# An antibody Fv against the helical face of a Fis-like protein

A tyrosine sits amid the helical surface considered here, with aliphatic side chains on one side and a run of acidic residues on the other. It belongs to the target, a putative Fis-like DNA-binding protein from Pseudomonadota. All structures were generated by modelling, and all effects on binding were predicted from them rather than measured.

Target sequence: MGLKELVRKHIDQYFEELDGEIPQDLYELAVGQVEHALLEATLHQSNNNQSRAAEMLGISRGTLRTRMKLFGLLS

Starting Fv: VH: QVQLVQSGAEVKKPGASVKVSCKASGYGSTSSLIHWVRQAPGQGLEYMGWINLNDGRTNYAQKFQGRVTMTRDTSISTVYMEVRRLRSDDTAVYYCATTLLFDTVWGQGTLVTVSS VL: DIVMTQSPSSLSASVGDRVTITCRASQNVNESVHWYQHEPGKAPKLLIYAADLLQGGVTSRFSGSGSGTDFTLTISTLQPEDFATYYCLQFYRGRGTFGGGTKVDIK

Binder residues are marked VH or VL, and unmarked residues belong to the target. Numbering is sequential along each chain and follows no antibody scheme. Each step applied a set of swaps to the best design so far and was judged against it.

In the starting model, CDR-H3 lay against the tyrosine, Y14, and the nearby V7, H10, I11, L29, A30 and Q33. CDR-H1 reached L70 and F71, CDR-H2 faced E21, and VL covered the polar stretch from K9 to D19.

## The CDR-H3 tip

Step 1, VH F102H + D103T, underperformed the starting design in silico. VH F102 had rested against V7, H10, A30 and Q33, whereas histidine kept only H10. VH residue 103 grazed Q33 as either aspartate or threonine. The smaller, more polar ring probably suited the V7 and A30 surface less well, although the swaps were not separated.

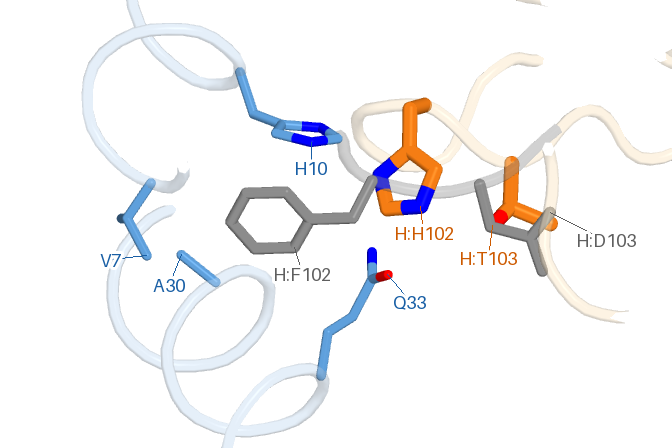
VH F102H + D103T near V7, H10, A30 and Q33, with old side chains in gray, new ones in orange and target residues in blue. The close-ups each come from a single predicted structure, whose polar contacts are dashed; only those that persist from model to model count as bonds in the text.

In step 2, VH F102M + VL G94A also underperformed. Methionine, like histidine, retained only H10, which suggests that a flexible hydrophobic chain cannot stand in for the phenyl ring. In CDR-L3, the alanine lost the main-chain hydrogen bond between VL G94 and E17, a second possible cost.

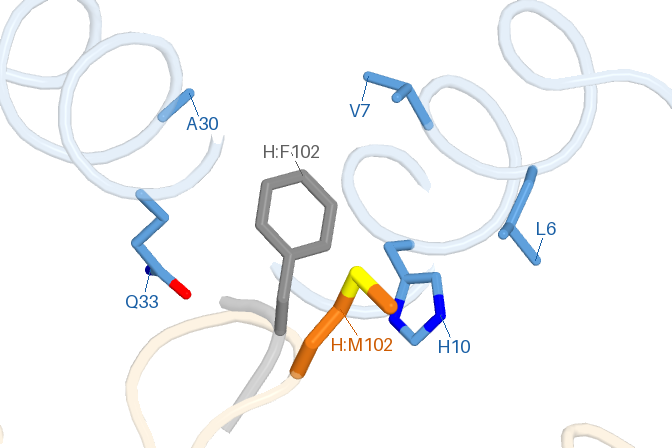
VH F102M beside L6, V7, H10, A30 and Q33.

Step 3 combined VH N54Y + L101V + F102Y with VL E31M and underperformed by a wide margin. VH L101 had been set among I11, Y14, L29 and A30, and VH N54 had touched Q24. Valine may be too short for that hydrophobic cluster, but the variant could not be placed reliably on the target, so no new contacts could be read.

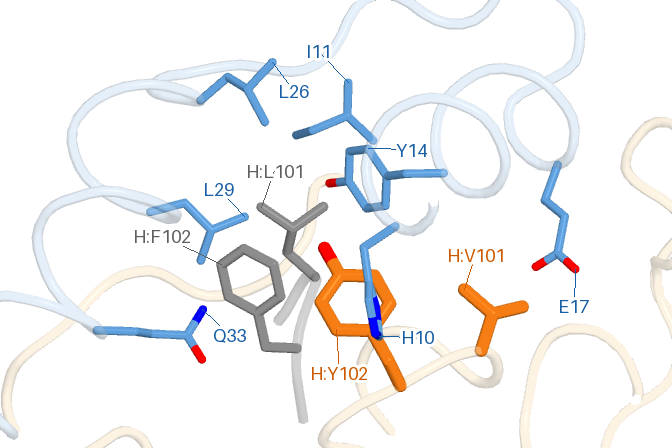
VH L101V + F102Y laid onto the earlier design's pose, near H10, I11, Y14, L29 and Q33.

## The acidic edge and the VL loops

VH N54I + VL G94Y, in step 4, underperformed in silico. The isoleucine kept the contact with Q24. The tyrosine preserved the main-chain bond to E17, lay against E17, L18 and E21, and hydrogen-bonded to the L18 backbone. However, VH L33 lost L18 and VH W50 lost E21, so the new ring may have displaced existing contacts as it made its own.

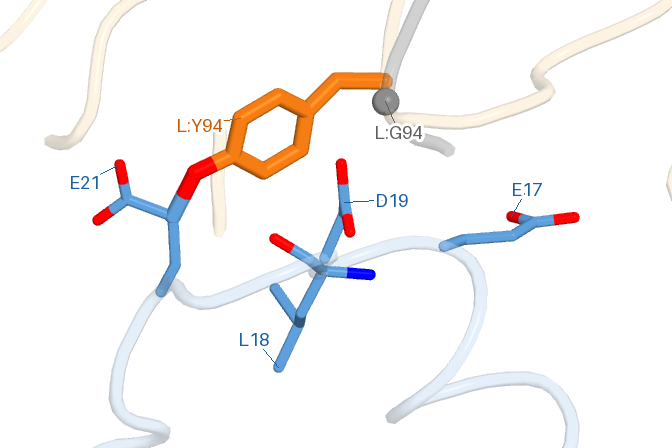
VL G94Y with E17, L18, D19 and E21.

Step 5 introduced VL E31N + F91Y and performed on a par with the starting design, which was retained. VL residue 31 only brushed Q13 before and after, and either ring at VL 91 leaned on E17. Removing a peripheral charge and adding a hydroxyl left these local contacts much as they were.

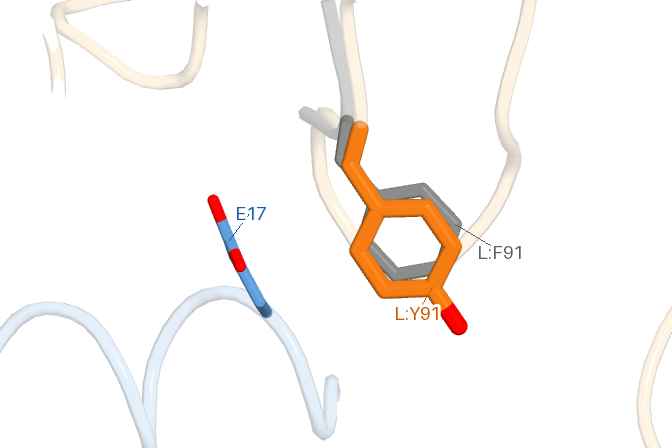
VL F91Y next to E17.

Step 6, VH Y27G + VL S32G + H34F + F91Y, underperformed. Glycine gave up the coverage of E28, G32, L70 and F71 by VH Y27, leaving a faint touch on L70. The side-chain hydrogen bonds from VL S32 to Q13 and from VL H34 to E17 also disappeared. New bonds from VL Y91 to Q13 and E17 apparently did not make up for losses on both chains.

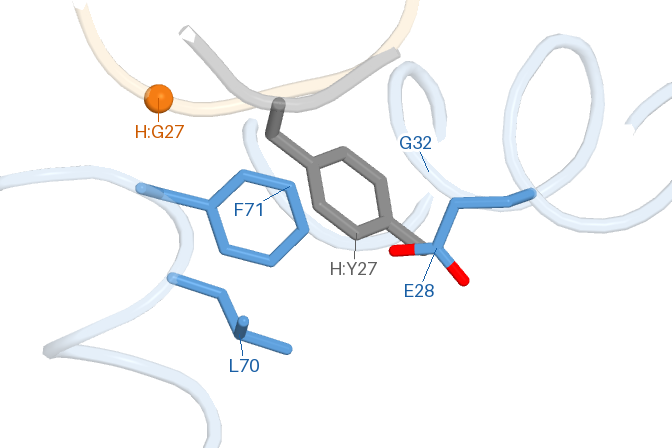
VH Y27G opposite E28, G32, L70 and F71.

With VH D55S + VL S32F, step 7 matched the starting design in silico and was not adopted. Serine replaced a negative charge close to E21 with a hydrogen bond to it, a chemically favorable exchange. The phenylalanine traded the bond to Q13 for packing against Q13 and E16, while VH T99 lost Y14 and VH L100 lost L29. Gains and losses may have cancelled.

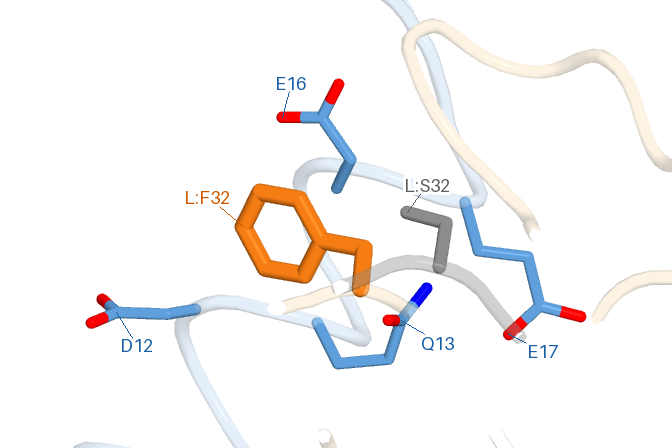
VL S32F among D12, Q13, E16 and E17.

## The hydrophobic cluster and its flanks

In step 8, VH T99R + L101I outperformed the starting design in silico and became the best design so far. Arginine lay against Y14, as threonine had. Isoleucine kept I11, Y14, L29 and A30 and added L26, and the backbone hydrogen bond at that position moved from H10 to Q33. VH F102 also gained a backbone bond to Q33, while VH L100 lost one. The β-branched side chain plausibly fitted the cluster better, though the arginine may share the credit.

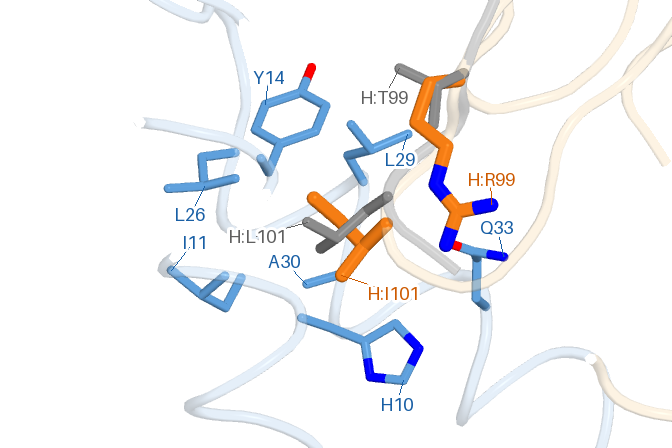
VH L101I + T99R with H10, I11, Y14, L26, L29, A30 and Q33.

Step 9 applied VH L33Y + R99G and VL L53G + G94R, and the result underperformed severely. The glycines removed side chains that had touched Y14 (VH R99) and M1, K9 and H10 (VL L53). The other swaps added bulk near L18 and E17. Modelling gave no dependable binding mode, so the cause could not be traced.

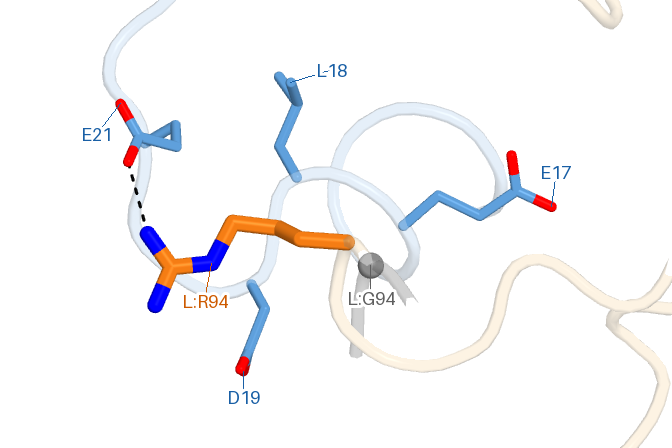
VL G94R near E17, L18, D19 and E21.

VH Y27W + VL L53I left performance essentially unchanged in step 10, and neither swap was kept at this point. The indole held L70 and F71 and extended to G32 and Q33. The isoleucine kept H10 but lost M1 and K9. Broader coverage by VH may have been offset by narrower coverage by VL.

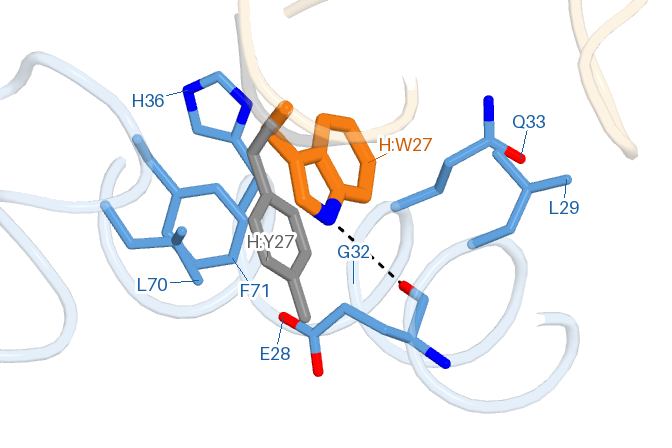
VH Y27W facing E28, L29, G32, Q33, H36, L70 and F71.

Step 11, VH Y27S + N52D, underperformed the best design so far. Serine still touched F71 and bonded to its backbone, but lost L70. In CDR-H2, aspartate replaced the hydrogen bond from VH N52 to E21 with a like charge beside that carboxylate. Reduced hydrophobic coverage and repulsion were both plausible penalties.

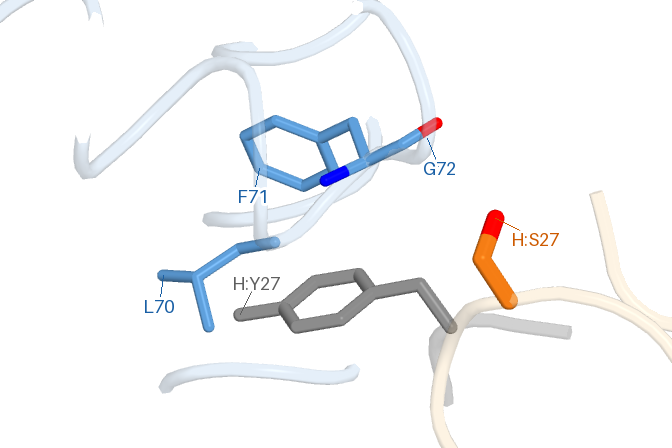
VH Y27S near L70, F71 and G72, with the old binder laid onto the new pose.

The swaps of step 12 were VH S31R + L100N + I101L and VL S32F, which together underperformed heavily in silico. VH R31 formed a salt bridge with D25. Against this, asparagine at VH 100 kept a backbone bond to Q33 but no packing on L29, and leucine at VH 101 lost L26 and its own bond to Q33. VL F32 again exchanged a hydrogen bond to Q13 for surface contact. The new ion pair seemingly could not compensate for thinner packing in the cluster.

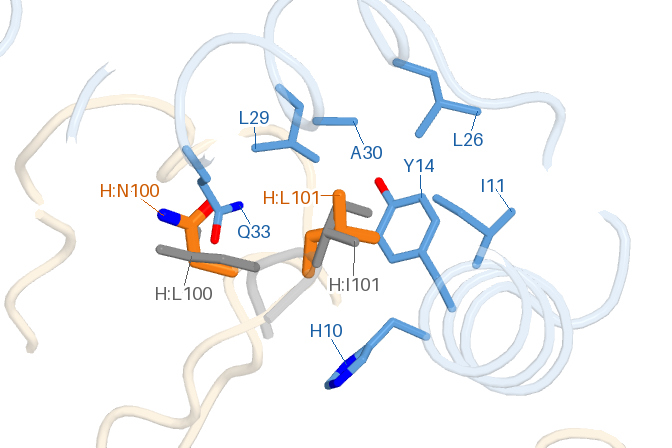
VH I101L + L100N with H10, I11, Y14, L26, L29, A30 and Q33.

For step 13, VH Y27M + R99F + I101F + F102N likewise underperformed by far. The swaps removed the rings that had covered L70 and F71 and the V7 and A30 surface, and put phenylalanines where side chains had met Y14. Crowding and lost packing were both possible, but the modelled placement was too uncertain to tell.

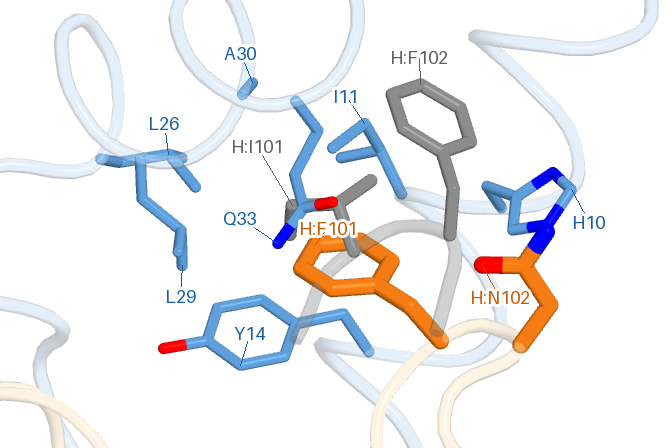
VH I101F + F102N beside H10, I11, Y14, L26, L29, A30 and Q33.

## Around H10 and Q33

Step 14, VH F102Y + VL E31L, was level with the best design so far and did not replace it. Tyrosine reproduced the phenylalanine's contacts with V7, H10, A30 and Q33, including the backbone bond, and VL residue 31 remained marginal. Taken with steps 1 and 2, this suggested that VH 102 needs a six-membered aromatic ring and tolerates a hydroxyl. It also made VH F102Y an unlikely sole cause of the result in step 3.

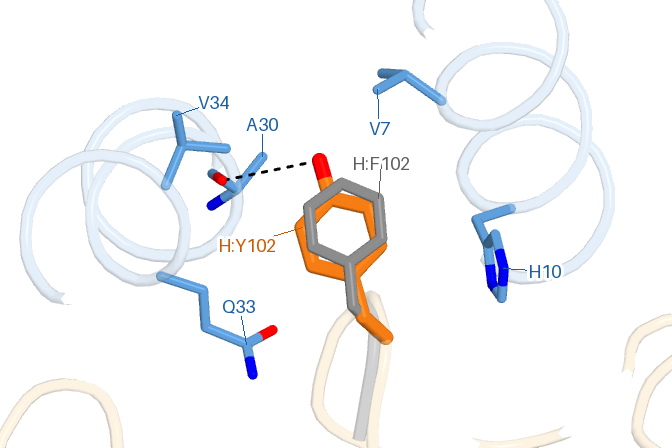
VH F102Y against V7, H10, A30, Q33 and V34.

In silico, VH I101L + VL R93Y underperformed in step 15. Leucine touched H10 but again failed to reach L26, and the backbone bonds from VH 101 and 102 to Q33 were lost, although VH L100 regained one. In CDR-L3, tyrosine lay against E16 in place of the arginine's contact with D19, removing a positive charge from an acidic surface. The result agreed with a preference for isoleucine at VH 101 without isolating it.

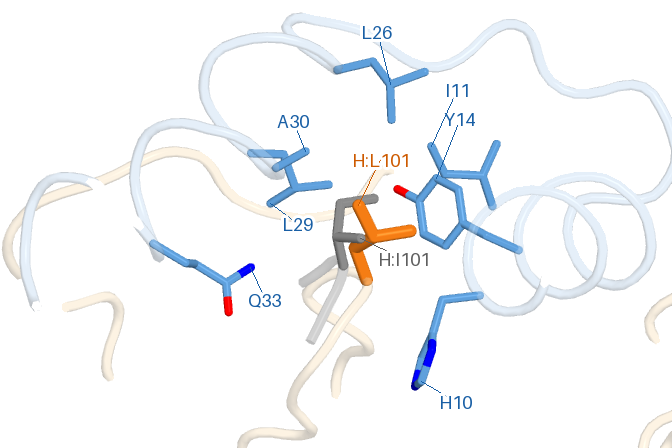
VH I101L among H10, I11, Y14, L26, L29, A30 and Q33.

Step 16 paired VH Y27I with the framework swap VL Y49F, and it too underperformed. The phenylalanine kept the tyrosine's contacts with H10 and Q13. The isoleucine, in contrast, left L70 and F71 and found no stable partner. This pointed to VH 27 as the likelier cause, and suggested that hydrophobicity there is insufficient without the reach of a large ring.

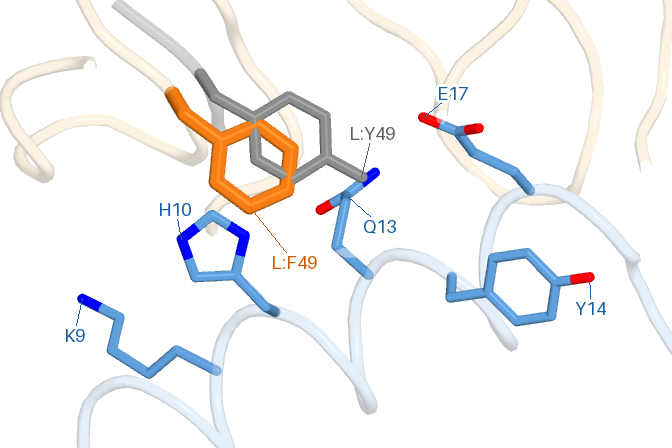
VL Y49F beside K9, H10, Q13, Y14 and E17.

## CDR-H1 and its neighbors

Step 17, VH Y27W + S29F + D55S + L100R, outperformed the best design so far in silico and took its place. Tryptophan spread over L29, G32, Q33 and F71, and serine again replaced the like charge near E21 with a hydrogen bond. Arginine kept contact with L29, presumably through its aliphatic stem, and made a backbone bond to Q33. VH residue 29 had no persistent target contact in either form. Since VH Y27W and D55S had each appeared in a neutral step, the gain could not be assigned to any single swap.

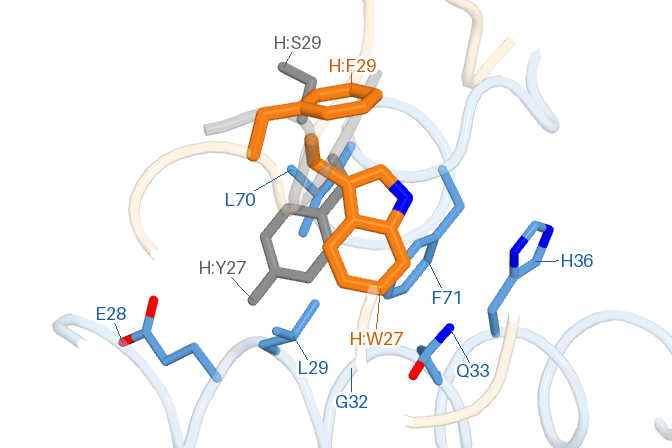
VH Y27W + S29F with E28, L29, G32, Q33, H36, L70 and F71.

In step 18, VH L33R + VL F91I outperformed that design in turn, and both swaps were carried forward. VH L33 had only rested against L18. Arginine preserved that contact, hydrogen-bonded to the backbones of E17 and L18, and formed a salt bridge with E21. VL I91 touched E17 as the phenylalanine had, and VL R93 regained its salt bridge with D19. A long cationic side chain suits this mixture of leucine, carbonyls and carboxylate, making the arginine the likelier contributor, although it was not tested alone.

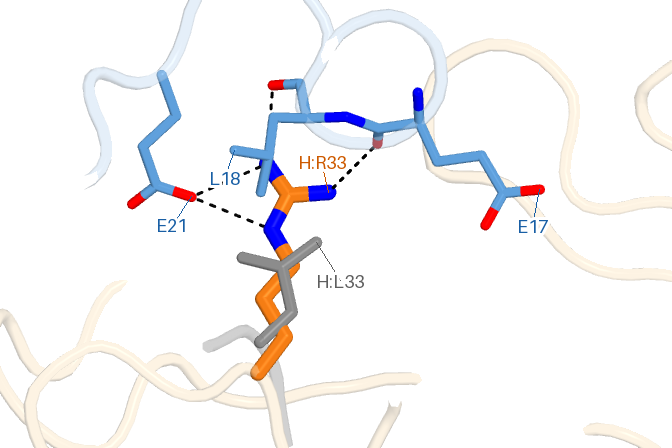
VH L33R with E17, L18 and E21.

## The interface as a whole

The design from step 18 was the best overall. It carried VH Y27W + S29F + L33R + D55S + T99R + L100R + L101I and VL F91I, and it far outperformed the starting design in silico, with a confidently modelled interface.

Final Fv: VH: QVQLVQSGAEVKKPGASVKVSCKASGWGFTSSRIHWVRQAPGQGLEYMGWINLNSGRTNYAQKFQGRVTMTRDTSISTVYMEVRRLRSDDTAVYYCATRRIFDTVWGQGTLVTVSS VL: DIVMTQSPSSLSASVGDRVTITCRASQNVNESVHWYQHEPGKAPKLLIYAADLLQGGVTSRFSGSGSGTDFTLTISTLQPEDFATYYCLQIYRGRGTFGGGTKVDIK

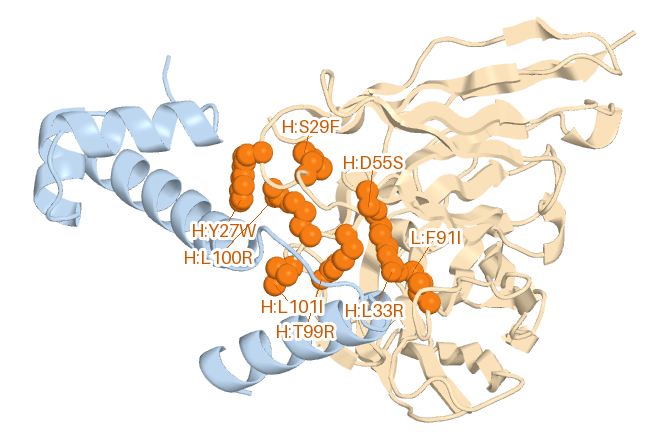
The final complex, with the target in pale blue, the binder in pale orange and side chains that differ from the start as orange spheres.

The predictions favored a hydrophobic core supplied by VH. Isoleucine at VH 101 fitted among I11, Y14, L26, L29 and A30, and phenylalanine or tyrosine at VH 102 covered V7, H10 and A30, with the loop backbone bonded to Q33. VH 100 suited a side chain with enough aliphatic surface to meet L29, and VH 27 a large aromatic ring reaching F71.

At the acidic edge, the models favored cations and hydrogen-bond donors: VH R33, N52 and R57 around E21, VL R93 at D19, VL H34 at E17 and VL S32 at Q13. Glycine at VL 94 fared better than any replacement tried. The changes to avoid, inferred from combined swaps, were small or non-aromatic residues at VH 27, histidine or methionine at VH 102, a return to leucine at VH 101 and added negative charge beside E21. New peripheral contacts did not improve predicted binding when they came at the expense of the core.